Point mutations in an antibody Fv against HigB

The binder covered a surface of the bacterial endoribonuclease HigB made mostly of loops and strands, with a little helix. The patch took in a mid-chain loop and stretches near both termini, and mixed acidic, basic and hydrophobic side chains.

Target sequence: MIISYRHKGLELYATKGDRSKLQQSHVTKIRLILTRLDAARSPEQMNQVGYAFHSLKGNLEGFYAVKVSGNWRIIFRFEGENAADVDYIDYH

Starting Fv: VH: QVQLVESGGGVVRPGRSLRLSCAASGFPVRFKGMNWVRQAPGKGLEWVAYIRQRSNKKYYRDSVKGRFTISRDDSKNTLYLQMNSLRTEDTAVYYCARDWYPPIDSYHSPDDDAVWGLGTTVTVSS VL: DIVMTQSPLSLSVTPGEPASISCRSSQSLVEIDGVSLPDWYLQKPGHSPQLLIYLASHRSSGVPDRFSGSGSGTEYTLKISRVEAEDVGVYYCMQNYEWPRTFGQGTKLEIK

Backbone model:
Amino acid sequence: MIISYRHKGLELYATKGDRSKLQQSHVTKIRLILTRLDAARSPEQMNQVGYAFHSLKGNLEGFYAVKVSGNWRIIFRFEGENAADVDYIDYH
Amino acid sequence: QVQLVESGGGVVRPGRSLRLSCAASGFPVRFKGMNWVRQAPGKGLEWVAYIRQRSNKKYYRDSVKGRFTISRDDSKNTLYLQMNSLRTEDTAVYYCARDWYPPIDSYHSPDDDAVWGLGTTVTVSS
Amino acid sequence: DIVMTQSPLSLSVTPGEPASISCRSSQSLVEIDGVSLPDWYLQKPGHSPQLLIYLASHRSSGVPDRFSGSGSGTEYTLKISRVEAEDVGVYYCMQNYEWPRTFGQGTKLEIK
Repeated sequence: MIISYRHKGLELYATKGDRSKLQQSHVTKIRLILTRLDAARSPEQMNQVGYAFHSLKGNLEGFYAVKVSGNWRIIFRFEGENAADVDYIDYH
Repeated sequence: QVQLVESGGGVVRPGRSLRLSCAASGFPVRFKGMNWVRQAPGKGLEWVAYIRQRSNKKYYRDSVKGRFTISRDDSKNTLYLQMNSLRTEDTAVYYCARDWYPPIDSYHSPDDDAVWGLGTTVTVSS
Repeated sequence: DIVMTQSPLSLSVTPGEPASISCRSSQSLVEIDGVSLPDWYLQKPGHSPQLLIYLASHRSSGVPDRFSGSGSGTEYTLKISRVEAEDVGVYYCMQNYEWPRTFGQGTKLEIK
């Protein structure tokens, strides 16, 4: 279950269905990722074909990433069986 | 106003202990990766220890492992460095530093910027 | 440990002229997502360090656009297009690709 978001536009989409703060070409992929993440009970369950799932280093140590498009990622950590601090970032 | 203020430095003999404090204001210290970085007189910067955000996962440089302990107290919003068995090579200014968080779109907060304290001086001499 | 080697270690520049500082890592720092690239810090005389550049190329908040960073793999560069008197201090690169985090030796920039 997703219990928190860092990205306010992502939170708005997940809680109210309001996609106005997201890049529209990404919305379909974001929806699929969030649906799977909400059902996930461990980070490894996000290791899907086409997601480029991996653990992060540096200032994001303890986070995991999955690919949306180009350099754009959904990142998250887990608290027990729950996804937390879900964010949407560009690695330019 | 986001701020880090170090204290607890002093002059001690080898083998003694000190505890450094880093009082944080303007953000919860638990939510950020926190570091101790030191600088010996006339020398460069040297990373010492790290505690992961929202976790007790800790990392140390090899020369301080087993002697130094990084910790935080969420109720006091304070980072600590317990320094035991001090040696003359531990003589330095000790900074606490908050990790930056990567900027993202228009929702990125100034709360994600890097922050450094002013430092506290530790002198270990015979 | 990853060694970060800076060059030059000292630099004397006429105001208004460009400056360039290099940092070489003992191993490649490139990751697929780019979140482990090195940072650059400036320590002005008598001050604590301040972040200039993060992720090799991104300017920190409030940093003038005359500062730029570039590089990949093992080679990273900080450039100042026109040096000003306020740029005096010691510049450090730092890797956070693996533990322990390590700094370069520092490059002292002075005005000629």

Binder residues carry H: for the heavy chain or L: for the light chain, and target residues have no prefix. Numbering is sequential along each chain and follows no antibody scheme. All structures and changes in binding were predicted by computer, and none was measured at the bench. Each mutant was made from, and compared with, the best design so far, called the parent.

Mutant 1. In silico, H:R54K left affinity for HigB about where it was. In CDR-H2, H:R54 had formed a salt bridge with D85 while lying against R77, a residue of like charge. Lysine reproduced that arrangement, and elsewhere H:Y101 gained contact with F63. Exchanging one long cation for another probably preserved both the attraction to D85 and the repulsion from R77. The starting design remained the parent.

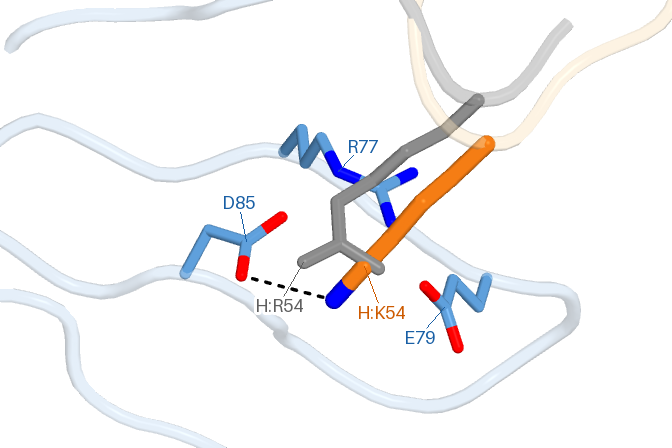
H:R54K is shown with the old side chain in gray, the new one in orange, and target residues R77, E79 and D85 in blue. The close-ups each come from a single predicted structure, whose polar contacts are dashed; the text counts only contacts that most of the models share.

Mutant 2. The binder was altered by H:D99L, and its predicted grip on the target loosened greatly. The CDR-H3 aspartate had rested against N59 in the target's mid-chain loop. The mutant could not be placed on HigB with confidence, so the leucine's contacts were unknown. Leucine branches much as aspartate does but has neither charge nor polar atoms, which suggested that the site needed more than a matching shape. The mutation was dropped.

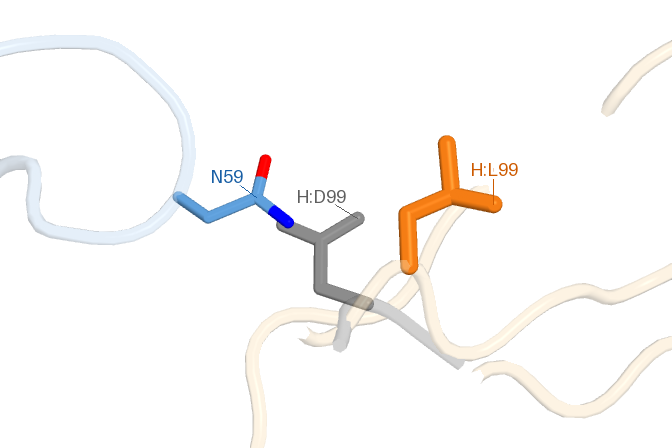
H:D99L is laid onto the parent's pose beside target residue N59.

Mutant 3. Adding L:D33V was expected to make binding little different. In CDR-L1, L:D33 had hydrogen-bonded to the target histidine H54 and touched both it and Y91. Valine kept only the contact with Y91. Either the hydrogen bond was worth little, as is common where water competes for polar groups, or nonpolar contact with the tyrosine made up for it. The parent was retained.

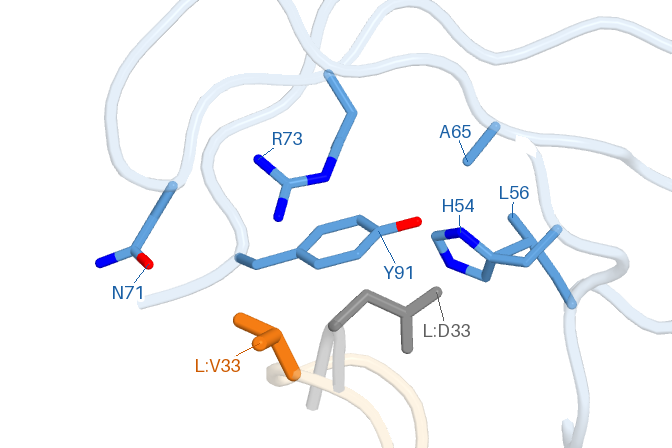
L:D33V is drawn with target residues including H54, L56, R73 and Y91.

Mutant 4. L:R101D was logged as a much looser predicted binder than the parent. The CDR-L3 arginine had made a hydrogen bond to N59, and no reliable complex emerged with aspartate in its place. Aspartate is shorter, opposite in charge and not normally a donor through its side chain, and any of these differences could have mattered. L:R101 was kept.

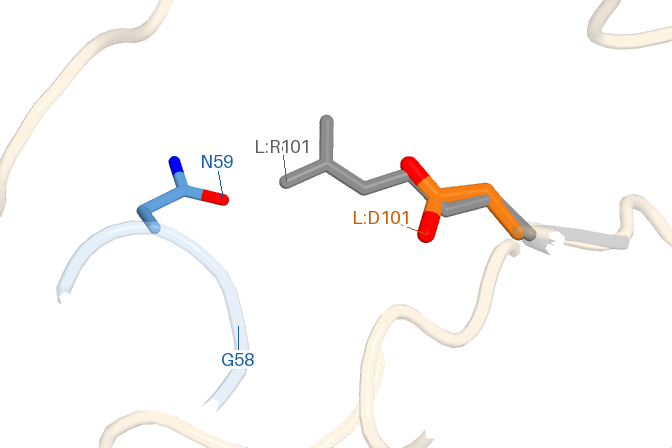
L:R101D is overlaid on the parent's pose with target residues G58 and N59.

Mutant 5. In silico, H:Y59D lowered affinity sharply. This CDR-H2 tyrosine had lain against E61 and hydrogen-bonded to it, whereas the mutant's binding mode was uncertain. The likely cost came from losing the ring and its hydroxyl, perhaps compounded by a new negative charge near the glutamate. The mutation was not carried forward.

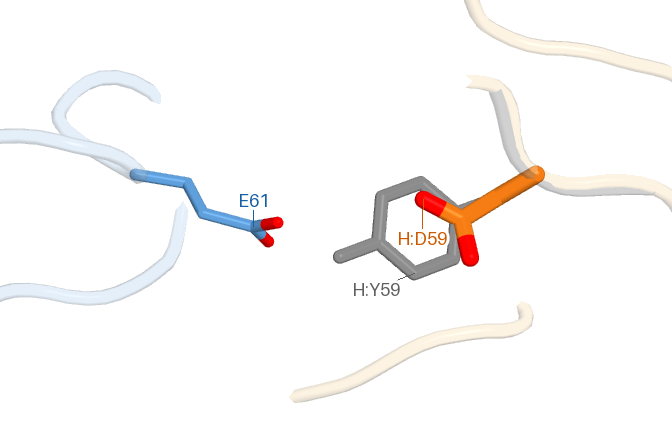
H:Y59D is placed on the parent's pose next to target residue E61.

Mutant 6. The binder was altered by L:G34M, and its modelled grip stayed much as it was. The CDR-L1 glycine had made no consistent contact with HigB. Methionine only grazed Y91, while H:Y101 lost its packing against D87. The position appeared to lie at the rim of the interface, with room for a side chain but little for it to bury. The parent did not change.

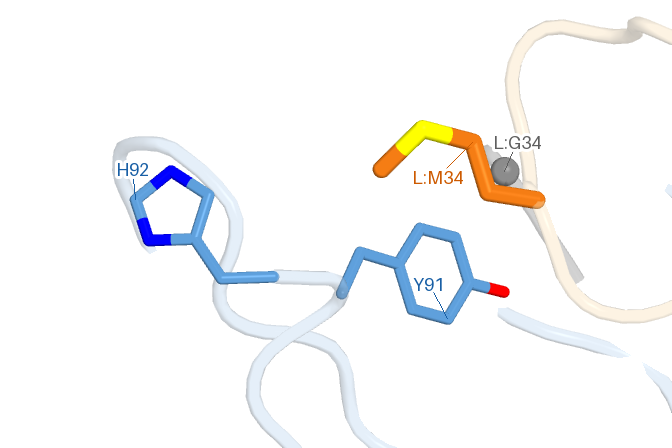
L:G34M is shown with target residues Y91 and H92.

Mutant 7. Adding H:Y101G was predicted to make binding far weaker. From CDR-H3, the tyrosine had nestled against R6, L60 and D87 and hydrogen-bonded to D87, spanning parts of HigB that are distant in sequence. The glycine mutant had no well-defined position on the target. Removing the side chain presumably emptied this site and may also have made the loop more flexible. H:Y101 was retained.

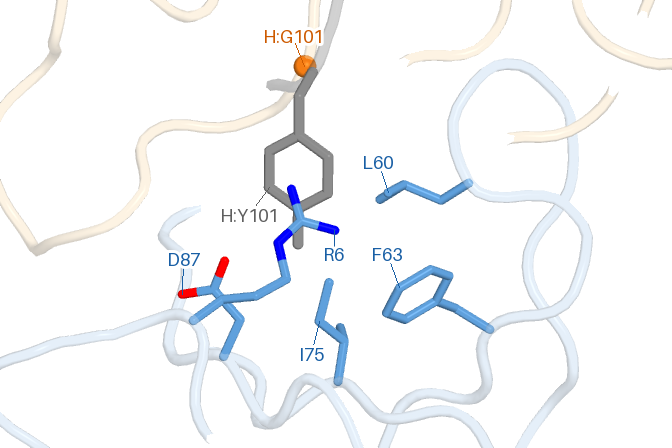
H:Y101G is shown among target residues R6, L60, F63, I75 and D87.

Mutant 8. For L:W99N, the computed outcome was much looser binding than the parent's. The CDR-L3 tryptophan had given E61 a hydrogen bond and a broad surface to rest on. No trustworthy contacts could be read for the mutant. Asparagine can also donate a hydrogen bond, so the loss suggested that the reach or area of the indole mattered. The mutation was discarded.

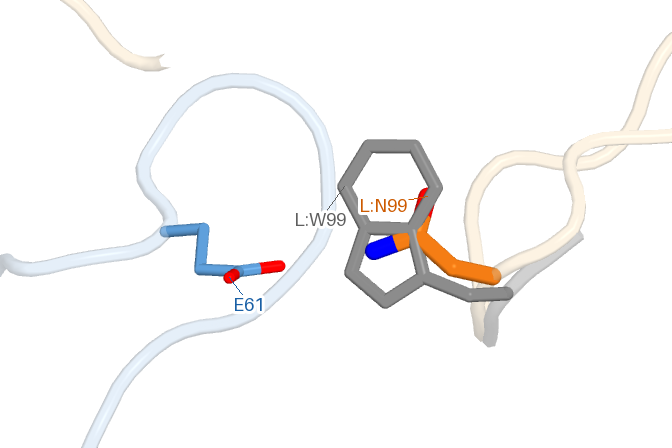
L:W99N is superimposed on the parent's pose near target residue E61.

Mutant 9. In silico, H:Y59F caused a large drop in affinity. Phenylalanine kept the ring that had touched E61 and lacked only the hydroxyl that had bonded to it, yet the complex could no longer be modelled with confidence. Taken with H:Y59D, this implied that the position needed a hydrogen-bond donor held out toward the glutamate. The tyrosine stayed.

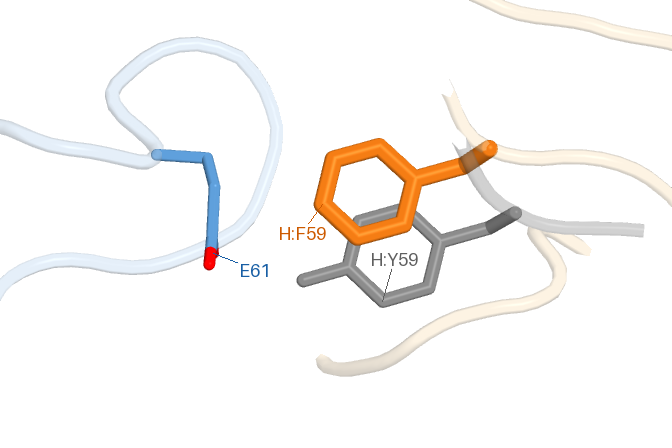
H:Y59F is drawn beside target residue E61.

Mutant 10. The binder was altered by L:R101T, which greatly loosened its predicted hold. The mutation removed the arginine that had bonded to N59, and the Fv's placement became uncertain. Since threonine is neutral, the negative charge of L:R101D was not required for a large loss. Arginine's length, its positive charge or both seemed to be needed, and the parent kept it.

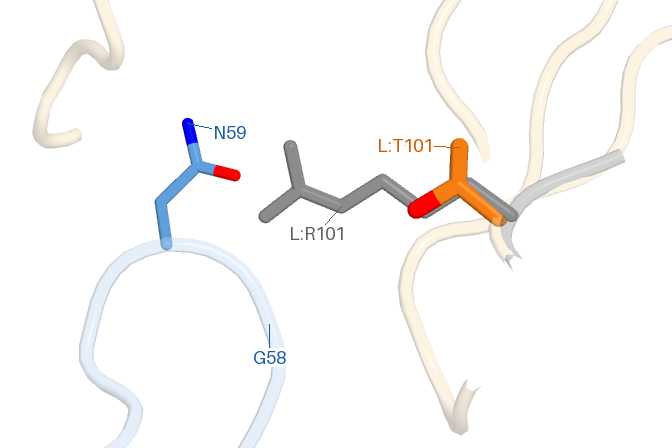
L:R101T is laid onto the parent's pose with target residues G58 and N59.

Mutant 11. Adding H:D99H was expected to weaken binding severely. Where aspartate had sat against N59, histidine gave no dependable model of the interface. A polar ring thus served no better than leucine, pointing to a need for a small, acidic side chain, although the contact with N59 alone did not explain so large an effect. The mutation was set aside.

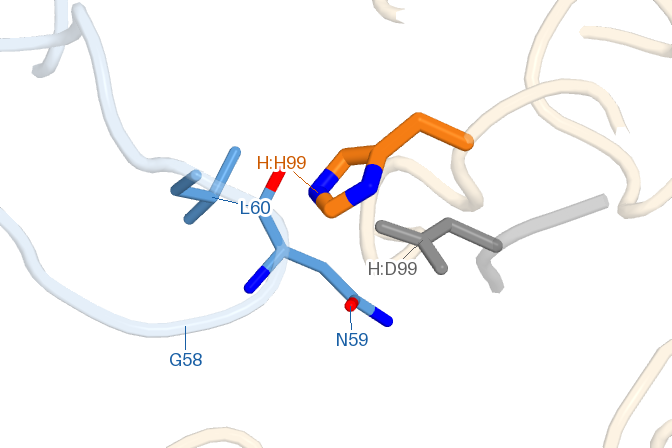
H:D99H is shown with target residues G58, N59 and L60.

Mutant 12. H:P103R was logged as a tighter predicted binder than the parent. The CDR-H3 proline had had no lasting contact with HigB, whereas arginine reached D87 and formed a salt bridge. It also came near the like charge of R6, and elsewhere H:R30 gained a salt bridge with E79. The new pairings apparently outweighed any repulsion, though freeing the backbone from proline may also have helped. This mutant became the parent.

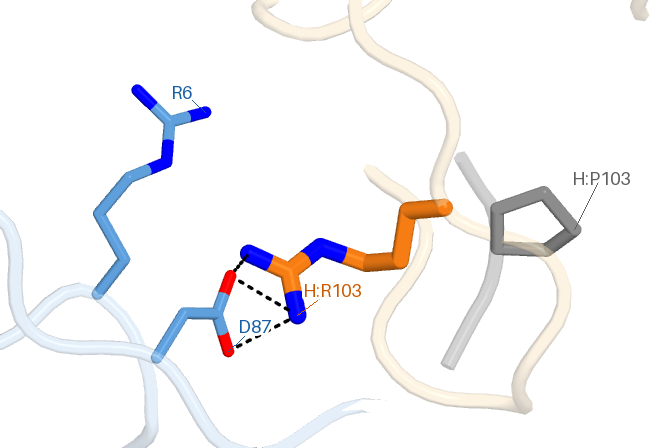
H:P103R is drawn with target residues R6 and D87.

Mutant 13. In silico, H:Y101N lowered affinity steeply. In the new parent, the tyrosine had contacted R6, L60 and I89 while still hydrogen-bonding to D87. With asparagine, no convincing bound arrangement was found. As with glycine, the missing ring was a plausible cause, since a short amide could hardly fill the same space or match the hydroxyl's reach. The parent, carrying H:P103R, was retained.

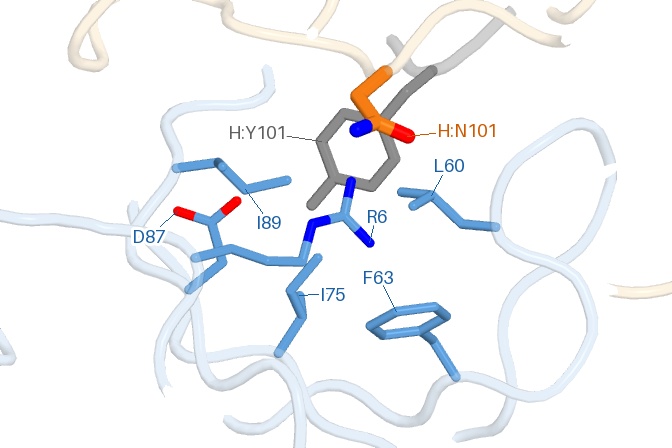
H:Y101N is shown among target residues R6, L60, F63, I75, D87 and I89.

Mutant 14. The binder was altered by H:R54Y, and its predicted grip tightened. The parent's arginine had formed salt bridges with E79 and D85 but lay against the positive R77. Tyrosine gave up those bridges, kept the packing with R77 and hydrogen-bonded to D85. Elsewhere, H:Q53 gained a hydrogen bond to the N59 backbone, L:I32 met H54 and L:L37 met K57, while L:D33 left L56 and L:Y97 lost its backbone hydrogen bond to K57. Because lysine had changed little, relief of charge repulsion was a reasonable explanation, perhaps aided by the ring and the wider shifts. H:R54Y joined H:P103R in the parent.

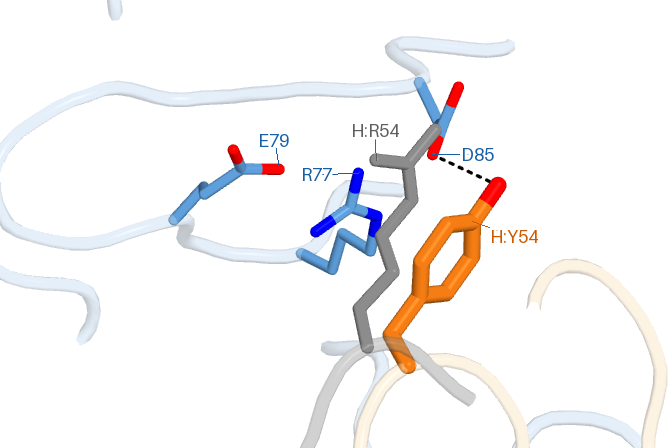
H:R54Y is shown with target residues R77, E79 and D85.

Mutant 15. Adding H:W100Y was predicted to make binding far tighter. At this CDR-H3 position, tryptophan and tyrosine both lay against N59 and bonded to it through their backbone, so the local contacts did not explain the gain. Further away, H:I104 gained packing with D90 and H92, L:H58 gained packing with H92, and H:R103 lost a hydrogen bond to the R6 backbone. The smaller ring may have let the Fv settle closer to the target's C-terminus. The mutation was kept.

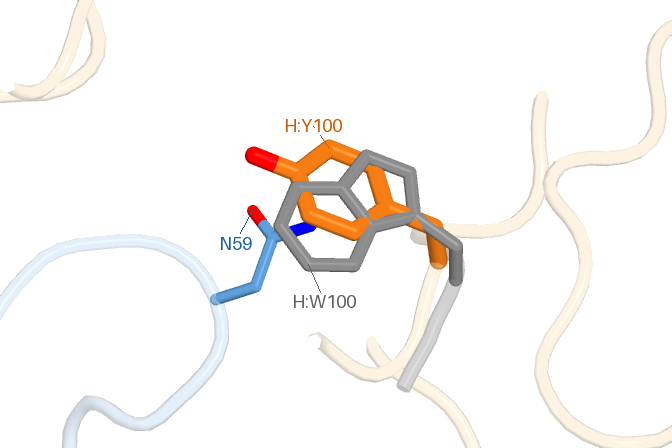
H:W100Y is drawn beside target residue N59.

The best design overall carried H:R54Y, H:W100Y and H:P103R, with the light chain unchanged. It was predicted to bind far more tightly than the starting Fv, and its interface was modelled with confidence.

Final Fv: VH: QVQLVESGGGVVRPGRSLRLSCAASGFPVRFKGMNWVRQAPGKGLEWVAYIRQYSNKKYYRDSVKGRFTISRDDSKNTLYLQMNSLRTEDTAVYYCARDYYPRIDSYHSPDDDAVWGLGTTVTVSS VL: DIVMTQSPLSLSVTPGEPASISCRSSQSLVEIDGVSLPDWYLQKPGHSPQLLIYLASHRSSGVPDRFSGSGSGTEYTLKISRVEAEDVGVYYCMQNYEWPRTFGQGTKLEIK

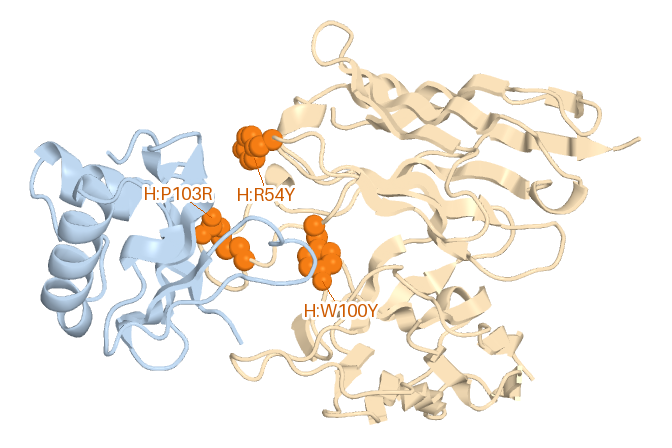
The final complex is shown with HigB in pale blue, the binder in pale orange, and side chains that differ from the start as orange spheres.

The predictions favored a binder that held the target loop at N59 and E61. Around N59, they preferred a small acid at H:99, a long cationic donor at L:101, and tyrosine over tryptophan at H:100. At E61, they preferred aromatic hydrogen-bond donors, H:Y59 and L:W99, alongside a salt bridge from the untested H:R52. Toward the strands, they favored tyrosine at H:101 to span R6, L60 and D87, arginine at H:103 to pair with D87, and a neutral tyrosine at H:54 to lie against R77 while bonding to D85. L:33 and L:34 tolerated the hydrophobic residues tried, without benefit. The features to avoid, by these predictions, were a positive charge at H:54, a bulkier uncharged residue at H:99, shorter side chains at H:101, L:99 or L:101, and loss of the hydroxyl at H:59.